Engineer: The target is head completion nuclease: MAMYLQGKYVPVNPKKYKGDVNKIVFRSSLELVAFKFCDMNPAIVYWSSEETVIPYISPVDGRAHRYFMDLKVWTRRQDSEELQITLIEIKPKDQIKEPRKTKTMKESTFNNSMRTWLVNQAKWTATKEHCAKVGWKFIIWTEEHLVPGEDPEVKKQFALRSKKKREVEMEDRRRAQRINALKEQMKKETSNKQTTKPEDDGLLLP

The starting nanobody, numbered sequentially, is: DVQLVESGGGLVQPGGSLRLSCAASESLLSLARVAWYRQGPGEQRELVAVINLAGSTNYADSVKGRFTISRDNAKNMVYLLMSNLRPEDTAVYYCNRGRRDPWGQGTQVTVSS

Backbone model:
């Protein structure tokens, strides 16, 4: 298990932070990386953590709940003096994908994972709707954005090219096998030609 | 909503170099994870290189060792330095955040002797 990394974040650039600079808490290693990025990058004008509240309806109980956004970030626009506001959820990719039950997974574990996923979907839907109303953007950052590692699109492209190469090789083998089979049949026909006329030559159909 | 603008293409001799630039109309959040793609004549668009906020880079096999993707977070720019160019690298080059984003006009790179 990766340890839950939690601690106080002390900004190098406290004037960029919107809120109480003495109460900034990171709750994961991904959050810590994201906070350092916001703090240190000069293109980030302001940032805050856990200051924006989004109401949503929980699919578990059908009631209104509050969702505290991981990040709110202010950046410059090219054609406006008004800053662009973006809400950012920081989430491991495994928690974004719909859970699948494995044979070794207990049903209670699967049900808890599915419940969490459904709640997250409700939160993010409500956030997208709110952002559309107020002219803000909403994005989700994962380890793919924040952490060194192999990119999934690169991996997928490599796998597809490898698959296509194998298909061509298989087609080439099948063609070679058909050619060899025909050569062997022609050898048989040559050695037996003086005794019988083969009718099979006309039935090479799919 | 988000527009990525490619520039820096041109005509170059085999073995030459070019640096392509990718600029976002908004900010580095539009460049959190950026990939370069290319599409040659009569070919399908293919991924060339990708970089994320951490500076992690990944490359297609065809360009490894010759191309370098980089970012300048202070300027909100992503670059593709192409070295030892070959005629096969002739293509329109695009920067994009992923397959669901609209494509820009791209920048033409032509490698010709």
């Amino acid at each position: 298990m990766a340890m839950y990394l939690q601690g106080k974040y002390v900004p190098v650039n406290p004037k960029k932070y919107k809120g109480d600079v003495n109460k900034i808490v990171f709750r994961s290693s991904l959050e810590l990386v994201a906070f350092k990025f916001c703090d240190m990058n000069p293109a980030i004008v302001y940032w805050s953590s856990e200051e924006t509240v989004i109401p949503y309806i929980s699919p578990v109980d059908g009631r209104a709940h509050r969702y505290f956004m991981d990040l709110k970030v202010w950046t410059r626009r090219q054609d406006s003096e008004e800053l662009q506001i973006t809400l950012i959820e920081i989430k491991p990719k495994d928690q974004i994908k719909e859970p699948r039950k494995t044979k070794t997974m207990k049903e209670s574990t699967f049900n808890n994972s599915m419940r969490t996923w459904l709640v997250n979907q409700a939160k993010w839907t409500a956030t997208k709707e709110h952002c559309a109303k107020v002219g803000w953007k909403f994005i989700i950052w994962t380890e793919e954005h924040l952490v060194p590692g192999e990119d999934p699109e690169v991996k997928k492209q490599f796998a597809l090219r490898s698959k296509k190469k194998r298909e061509v090789e298989m087609e080439d083998r099948r063609r070679a096998q058909r050619i060899n089979a025909l050569k062997e049949q022609m050898k048989k026909e040559t050695s037996n030609k003086q005794t019988t006329k083969p009718e099979d030559d006309g039935l090479l159909l799919p | 909503d988000v527009q990525l603008v490619e520039s820096g293409g041109g005509l170059v001799q085999p073995g030459g170099s070019l640096r392509l630039s990718c600029a976002a109309s908004e900010s580095l959040l539009s460049l959190a994870r950026v990939a370069w793609y290319r599409q040659g004549p009569g070919e399908q668009r293919e991924l060339v290189a990708v970089i994320n906020l951490a500076g992690s880079t990944n490359y297609a096999d065809s360009v490894k060792g010759r191309f370098t993707i980089s970012r300048d977070n202070a300027k909100n720019m992503v670059y593709l330095l192409m070295s030892n160019l070959r005629p096969e690298d002739t293509a329109v080059y695009y920067c994009n955040r992923g397959r669901r984003d609209p494509w820009g006009q791209g920048t033409q790179v032509t490698v010709s002797s």

Analyst: All structures here are models, and all effects on binding are predicted from them, not measured.

Engineer: The first round is L53W. In the binder's CDR2, Leu53 rests against the target's Phe37 and Trp141 and shares a backbone hydrogen bond with His145. How is the favourability of binding affected?

Analyst: It is predicted to go down. Trp53 still reaches the target's Phe37 and the His145 backbone, but trades Trp141 for Leu146. The double ring probably fits this hydrophobic patch less well than leucine. The starting design remains the parent.

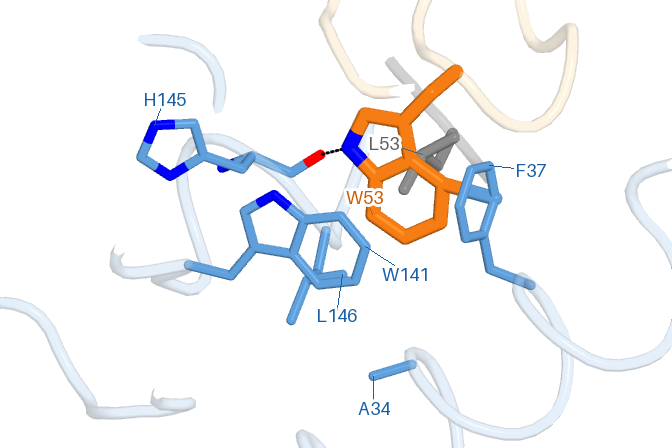
L53W near the target's Phe37, Trp141 and Leu146, with the old side chain gray, the new one orange and target residues blue. In every panel, a dashed line is a polar contact in that particular model; a bond that most other predictions lack is treated as absent in the text.

Engineer: Evaluate S27N+N52G. Ser27 in CDR1 hydrogen-bonds to the target's Thr75, while Asn52 in CDR2 bonds to the backbone of its Glu144 and Val147 and lies against His145.

Analyst: Predicted affinity decreases. The binder shifts, and Asn27 meets the target's Arg76 and Arg77, but Gly52 holds no lasting contact. Losing the amide that grips the target's backbone is a plausible cost, though the two replacements aren't separated.

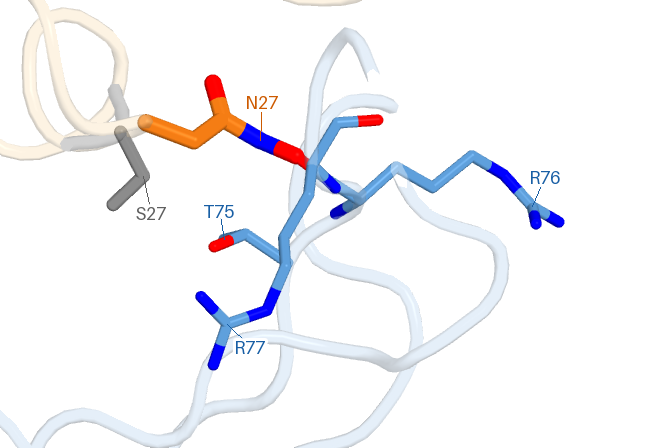
S27N beside the target's Thr75, Arg76 and Arg77.

Engineer: Val50 in CDR2 touches the target's Asp151, and Gly98 in CDR3 has no consistent partner. Is V50L+G98L beneficial, detrimental or neutral?

Analyst: Detrimental, by prediction. Leu50 adds the target's Val154, and Leu98 only grazes Glu153. That glutamate loses its salt bridge to the binder's Arg33 and its hydrogen bond to Tyr37, so the added bulk may disturb polar pairings.

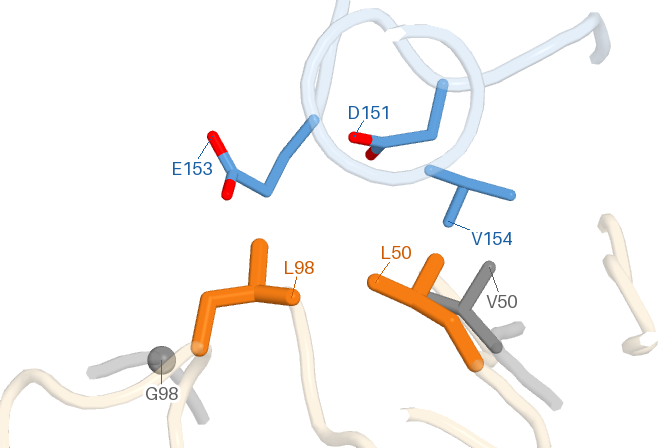
V50L+G98L with the target's Asp151, Glu153 and Val154.

Engineer: What does L53K do to binding, replacing the leucine that sits on the target's Phe37 and Trp141?

Analyst: Predicted favourability falls sharply, and no reliable binding arrangement emerges. Lysine would probably bury a charge among aromatic rings with no acid to balance it.

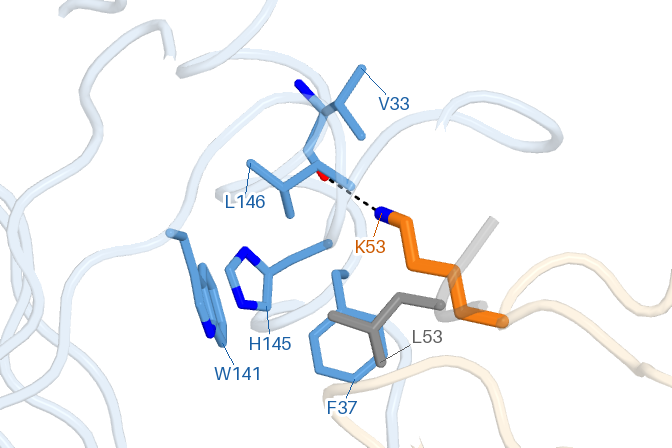
L53K near the target's Phe37, Trp141 and His145.

Engineer: Ala54 in CDR2 lies against the target's Pro148. How does A54N affect affinity?

Analyst: Expected affinity decreases. The variant's placement is uncertain, so contacts can't explain it. A larger, polar side chain may be awkward so close to the proline.

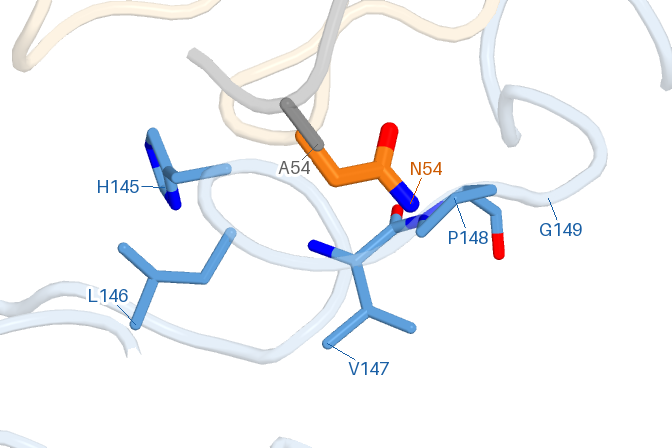
A54N beside the target's Leu146, Val147 and Pro148.

Engineer: Which label fits L53Y, at the leucine contacting the target's Phe37, Trp141 and His145?

Analyst: Strongly detrimental in the prediction, with no dependable placement. As with tryptophan, an aromatic ring seems a poor substitute for a flexible, branched chain, and the hydroxyl may lack a partner.

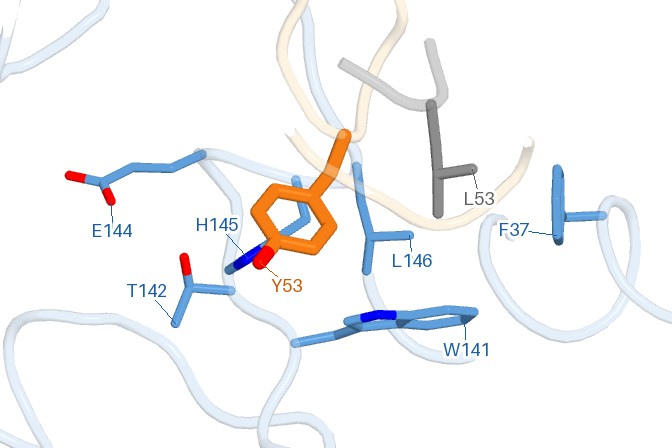
L53Y among the target's Phe37, Trp141 and His145.

Engineer: In CDR1, Ser27 bonds to the target's Thr75, and Leu29 nestles against its Val73, Thr75, Thr86 and Trp141. How does binding respond to S27Y+L29R?

Analyst: Its computed favourability drops steeply, and the complex can't be modelled with confidence. Arginine on that largely nonpolar surface is a likely problem, but the bulky tyrosine could contribute.

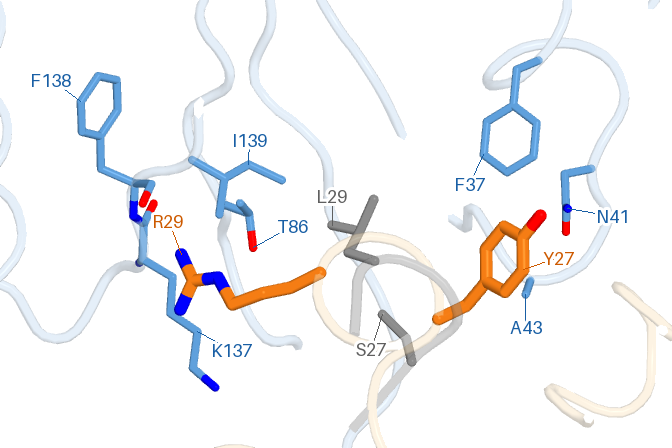
S27Y+L29R with the target's Phe37, Thr86, Lys137 and Ile139.

Engineer: Evaluate R33S+N52R. Arg33 in CDR1 forms salt bridges with the target's Asp151 and Glu153, and Asn52 bonds to the backbone of its Glu144 and Val147.

Analyst: Predicted affinity decreases greatly, leaving no trustworthy structure. Serine can't form those salt bridges, and arginine is probably too long for asparagine's close backbone bonds. Either could be responsible.

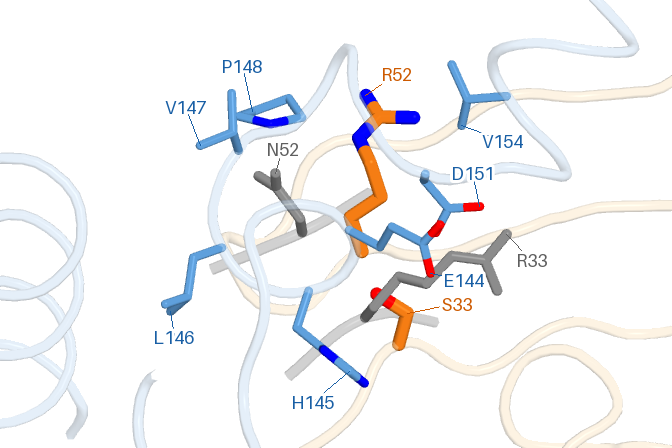
R33S+N52R near the target's Glu144, Val147 and Asp151.

Engineer: How would you label N52D+L53R? Both binder residues contact the target's His145, with Asn52 also bonding to nearby backbone and Leu53 covering Phe37 and Trp141.

Analyst: Highly detrimental, as predicted, and again without a reliable placement. Aspartate can't donate the hydrogen bonds that asparagine can, while arginine likely repeats lysine's problem on the aromatic patch.

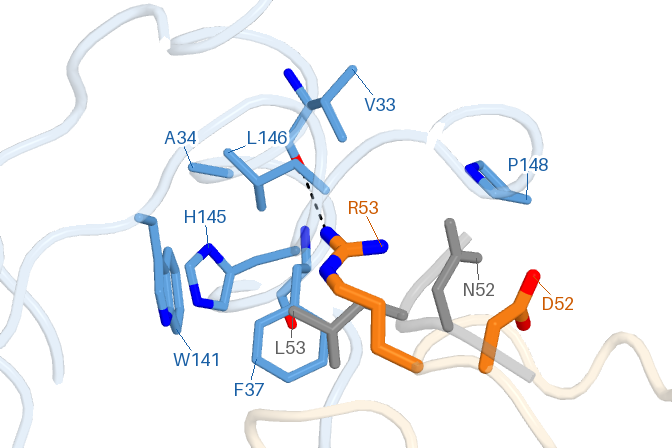
N52D+L53R with the target's Phe37, Trp141 and His145.

Engineer: S27I+L29F replaces the serine bonded to the target's Thr75 and the leucine on its Val73, Thr75, Thr86 and Trp141. What happens to the favourability of binding?

Analyst: The prediction is that it goes down. The binder moves, Ile27 leans on the target's Thr75 without the hydrogen bond, and Phe29 finds no stable contact. Being hydrophobic is apparently not enough here.

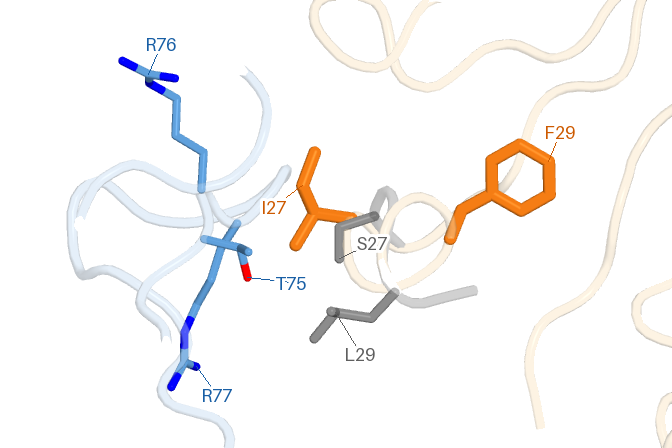
S27I+L29F with the target's Thr75, Arg76 and Arg77.

Engineer: Evaluate L28F+L29F. Leu28 in CDR1 touches the target's Ala43, and Leu29 occupies that same patch around Val73 and Trp141.

Analyst: Modelled affinity decreases. Phe28 spreads over the target's Phe37, Ile44 and Thr75, but Phe29 keeps only Thr86 and adds Ile139. Both phenylalanine variants at binder position 29 give up the Trp141 contact, suggesting that leucine's shape suits better, although neither isolates it.

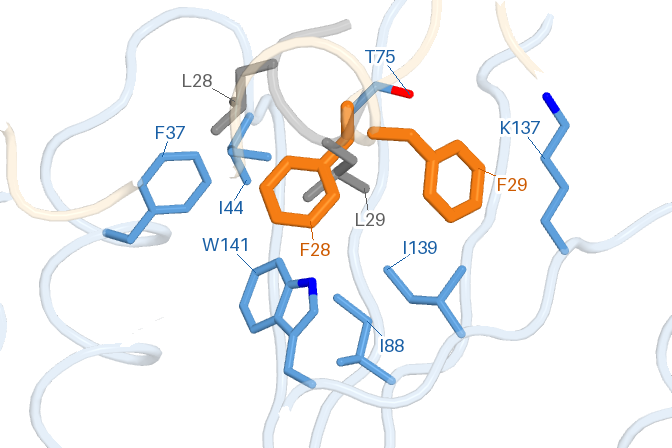
L28F+L29F among the target's Phe37, Ile44, Thr75 and Ile139.

Engineer: Choose a label for R33K, at the arginine paired with the target's Asp151 and Glu153.

Analyst: Beneficial, by prediction, and it becomes the parent. Lys33 keeps the target's Asp151 and pairs with Glu144 instead of Glu153. The binder shifts, bringing its Leu31 onto the target's Ile44, while its Tyr37 leaves Glu153 and its Leu29 leaves Trp141. A slimmer side chain may sit more comfortably between these acids.

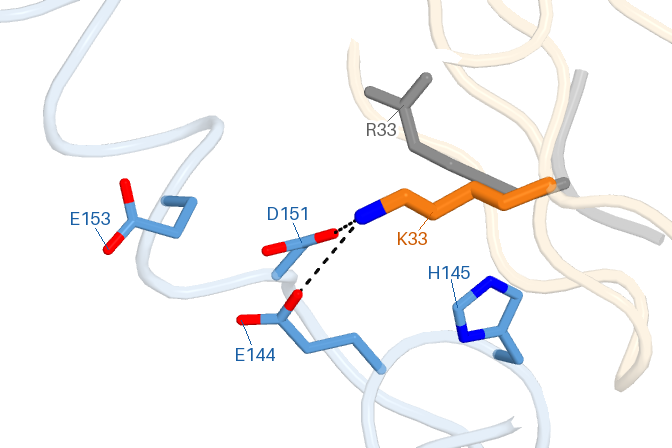
R33K with the target's Glu144, Asp151 and Glu153.

Engineer: In this parent, Ser30 in CDR1 brushes the target's Phe37, Asn41 and Ala43, and Tyr59 in CDR2 grazes its Phe158. How is binding affected by S30V+Y59D?

Analyst: Predicted favourability goes up, so both are carried forward. Val30 contacts the target's Ile139 and bonds through its backbone to His145, while Asp59 remains peripheral. The binder shifts again: Leu29 settles on the target's Phe37 and Trp141, as Ser27 lets go of Thr75 and Arg76. This reseating of CDR1 may explain the gain, but neither replacement can be credited alone.

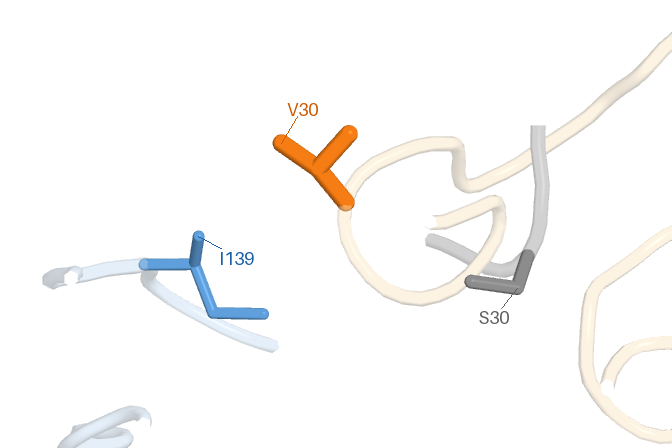
S30V beside the target's Ile139.

Engineer: Evaluate V30S+L31I in CDR1. Val30 touches the target's Ile139 and His145, and Leu31 now only skims His145.

Analyst: Predicted affinity increases, giving a new parent. The restored Ser30 stays on the target's Ile139, and Ile31 is just as marginal at His145. The contacts don't explain the gain, though valine is evidently not required to keep that Ile139 contact.

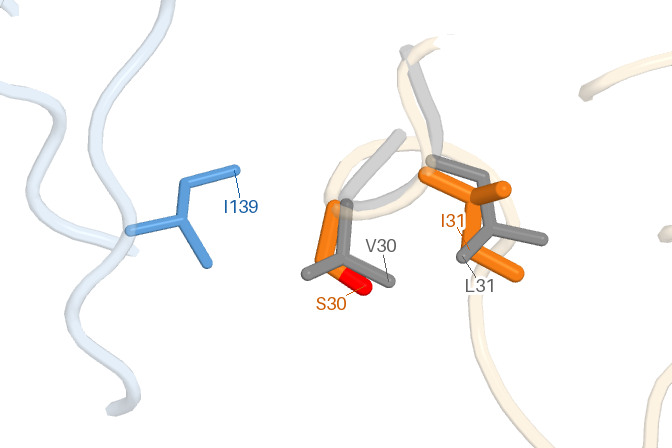
V30S+L31I near the target's Ile139.

Engineer: Lys33 now lies against the target's Asp151 and forms a salt bridge with it, while Thr57 in CDR2 makes no steady contact. Which label does K33H+T57A get?

Analyst: Beneficial in the prediction, and both are kept. His33 rests against the target's Glu144 and Asp151 and hydrogen-bonds to the Glu144 backbone; Ala57 stays clear. As the binder shifts, its Asp61 takes over from its Glu46 in pairing with the target's Arg161. A snug polar fit may matter more than a full charge at position 33, though the alanine could contribute.

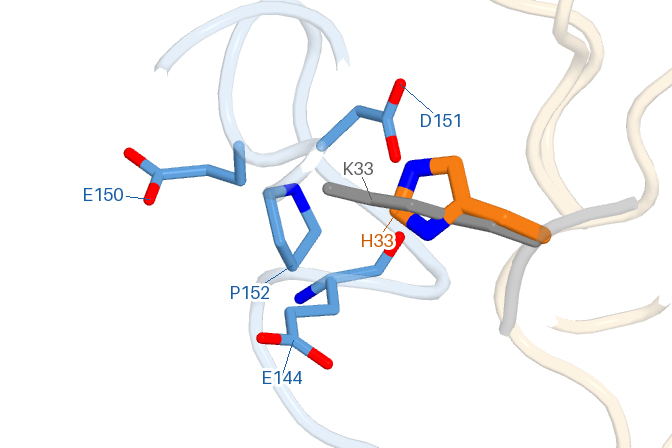
K33H with the target's Glu144 and Asp151.

Engineer: Which design is best overall?

Analyst: The one carrying L31I+R33H+T57A+Y59D. It is predicted to bind far better than the start, and its interface is modelled with confidence.

Its sequence is: DVQLVESGGGLVQPGGSLRLSCAASESLLSIAHVAWYRQGPGEQRELVAVINLAGSANDADSVKGRFTISRDNAKNMVYLLMSNLRPEDTAVYYCNRGRRDPWGQGTQVTVSS

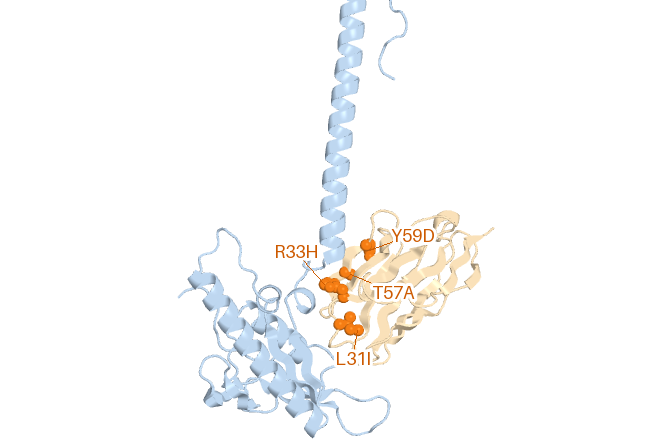
The final complex, with the target pale blue, the binder pale orange and side chains that differ from the start as orange spheres.

Engineer: What does this target want from a binder?

Analyst: The predictions favor an interface carried mainly by CDR1 and CDR2. Leucines at binder positions 29 and 53 suit the hydrophobic surface around the target's Phe37 and Trp141. Every aromatic or positively charged replacement tried at either fares worse, with the clearest evidence at 53, where several are made alone.

They also favor keeping the binder's Asn52, which hydrogen-bonds to the backbone of the target's Glu144, His145 and Val147, and a small Ala54 beside Leu146. Binder position 33 does best with histidine or lysine, reaching the target's Glu144 and Asp151. At the edges, the binder's Ser30 meets the target's Ile139, and its Asp61 pairs with Arg161.

The changes to avoid, on these predictions, are charges on the hydrophobic patch, loss of the amide at 52, and extra bulk where compact side chains already fit.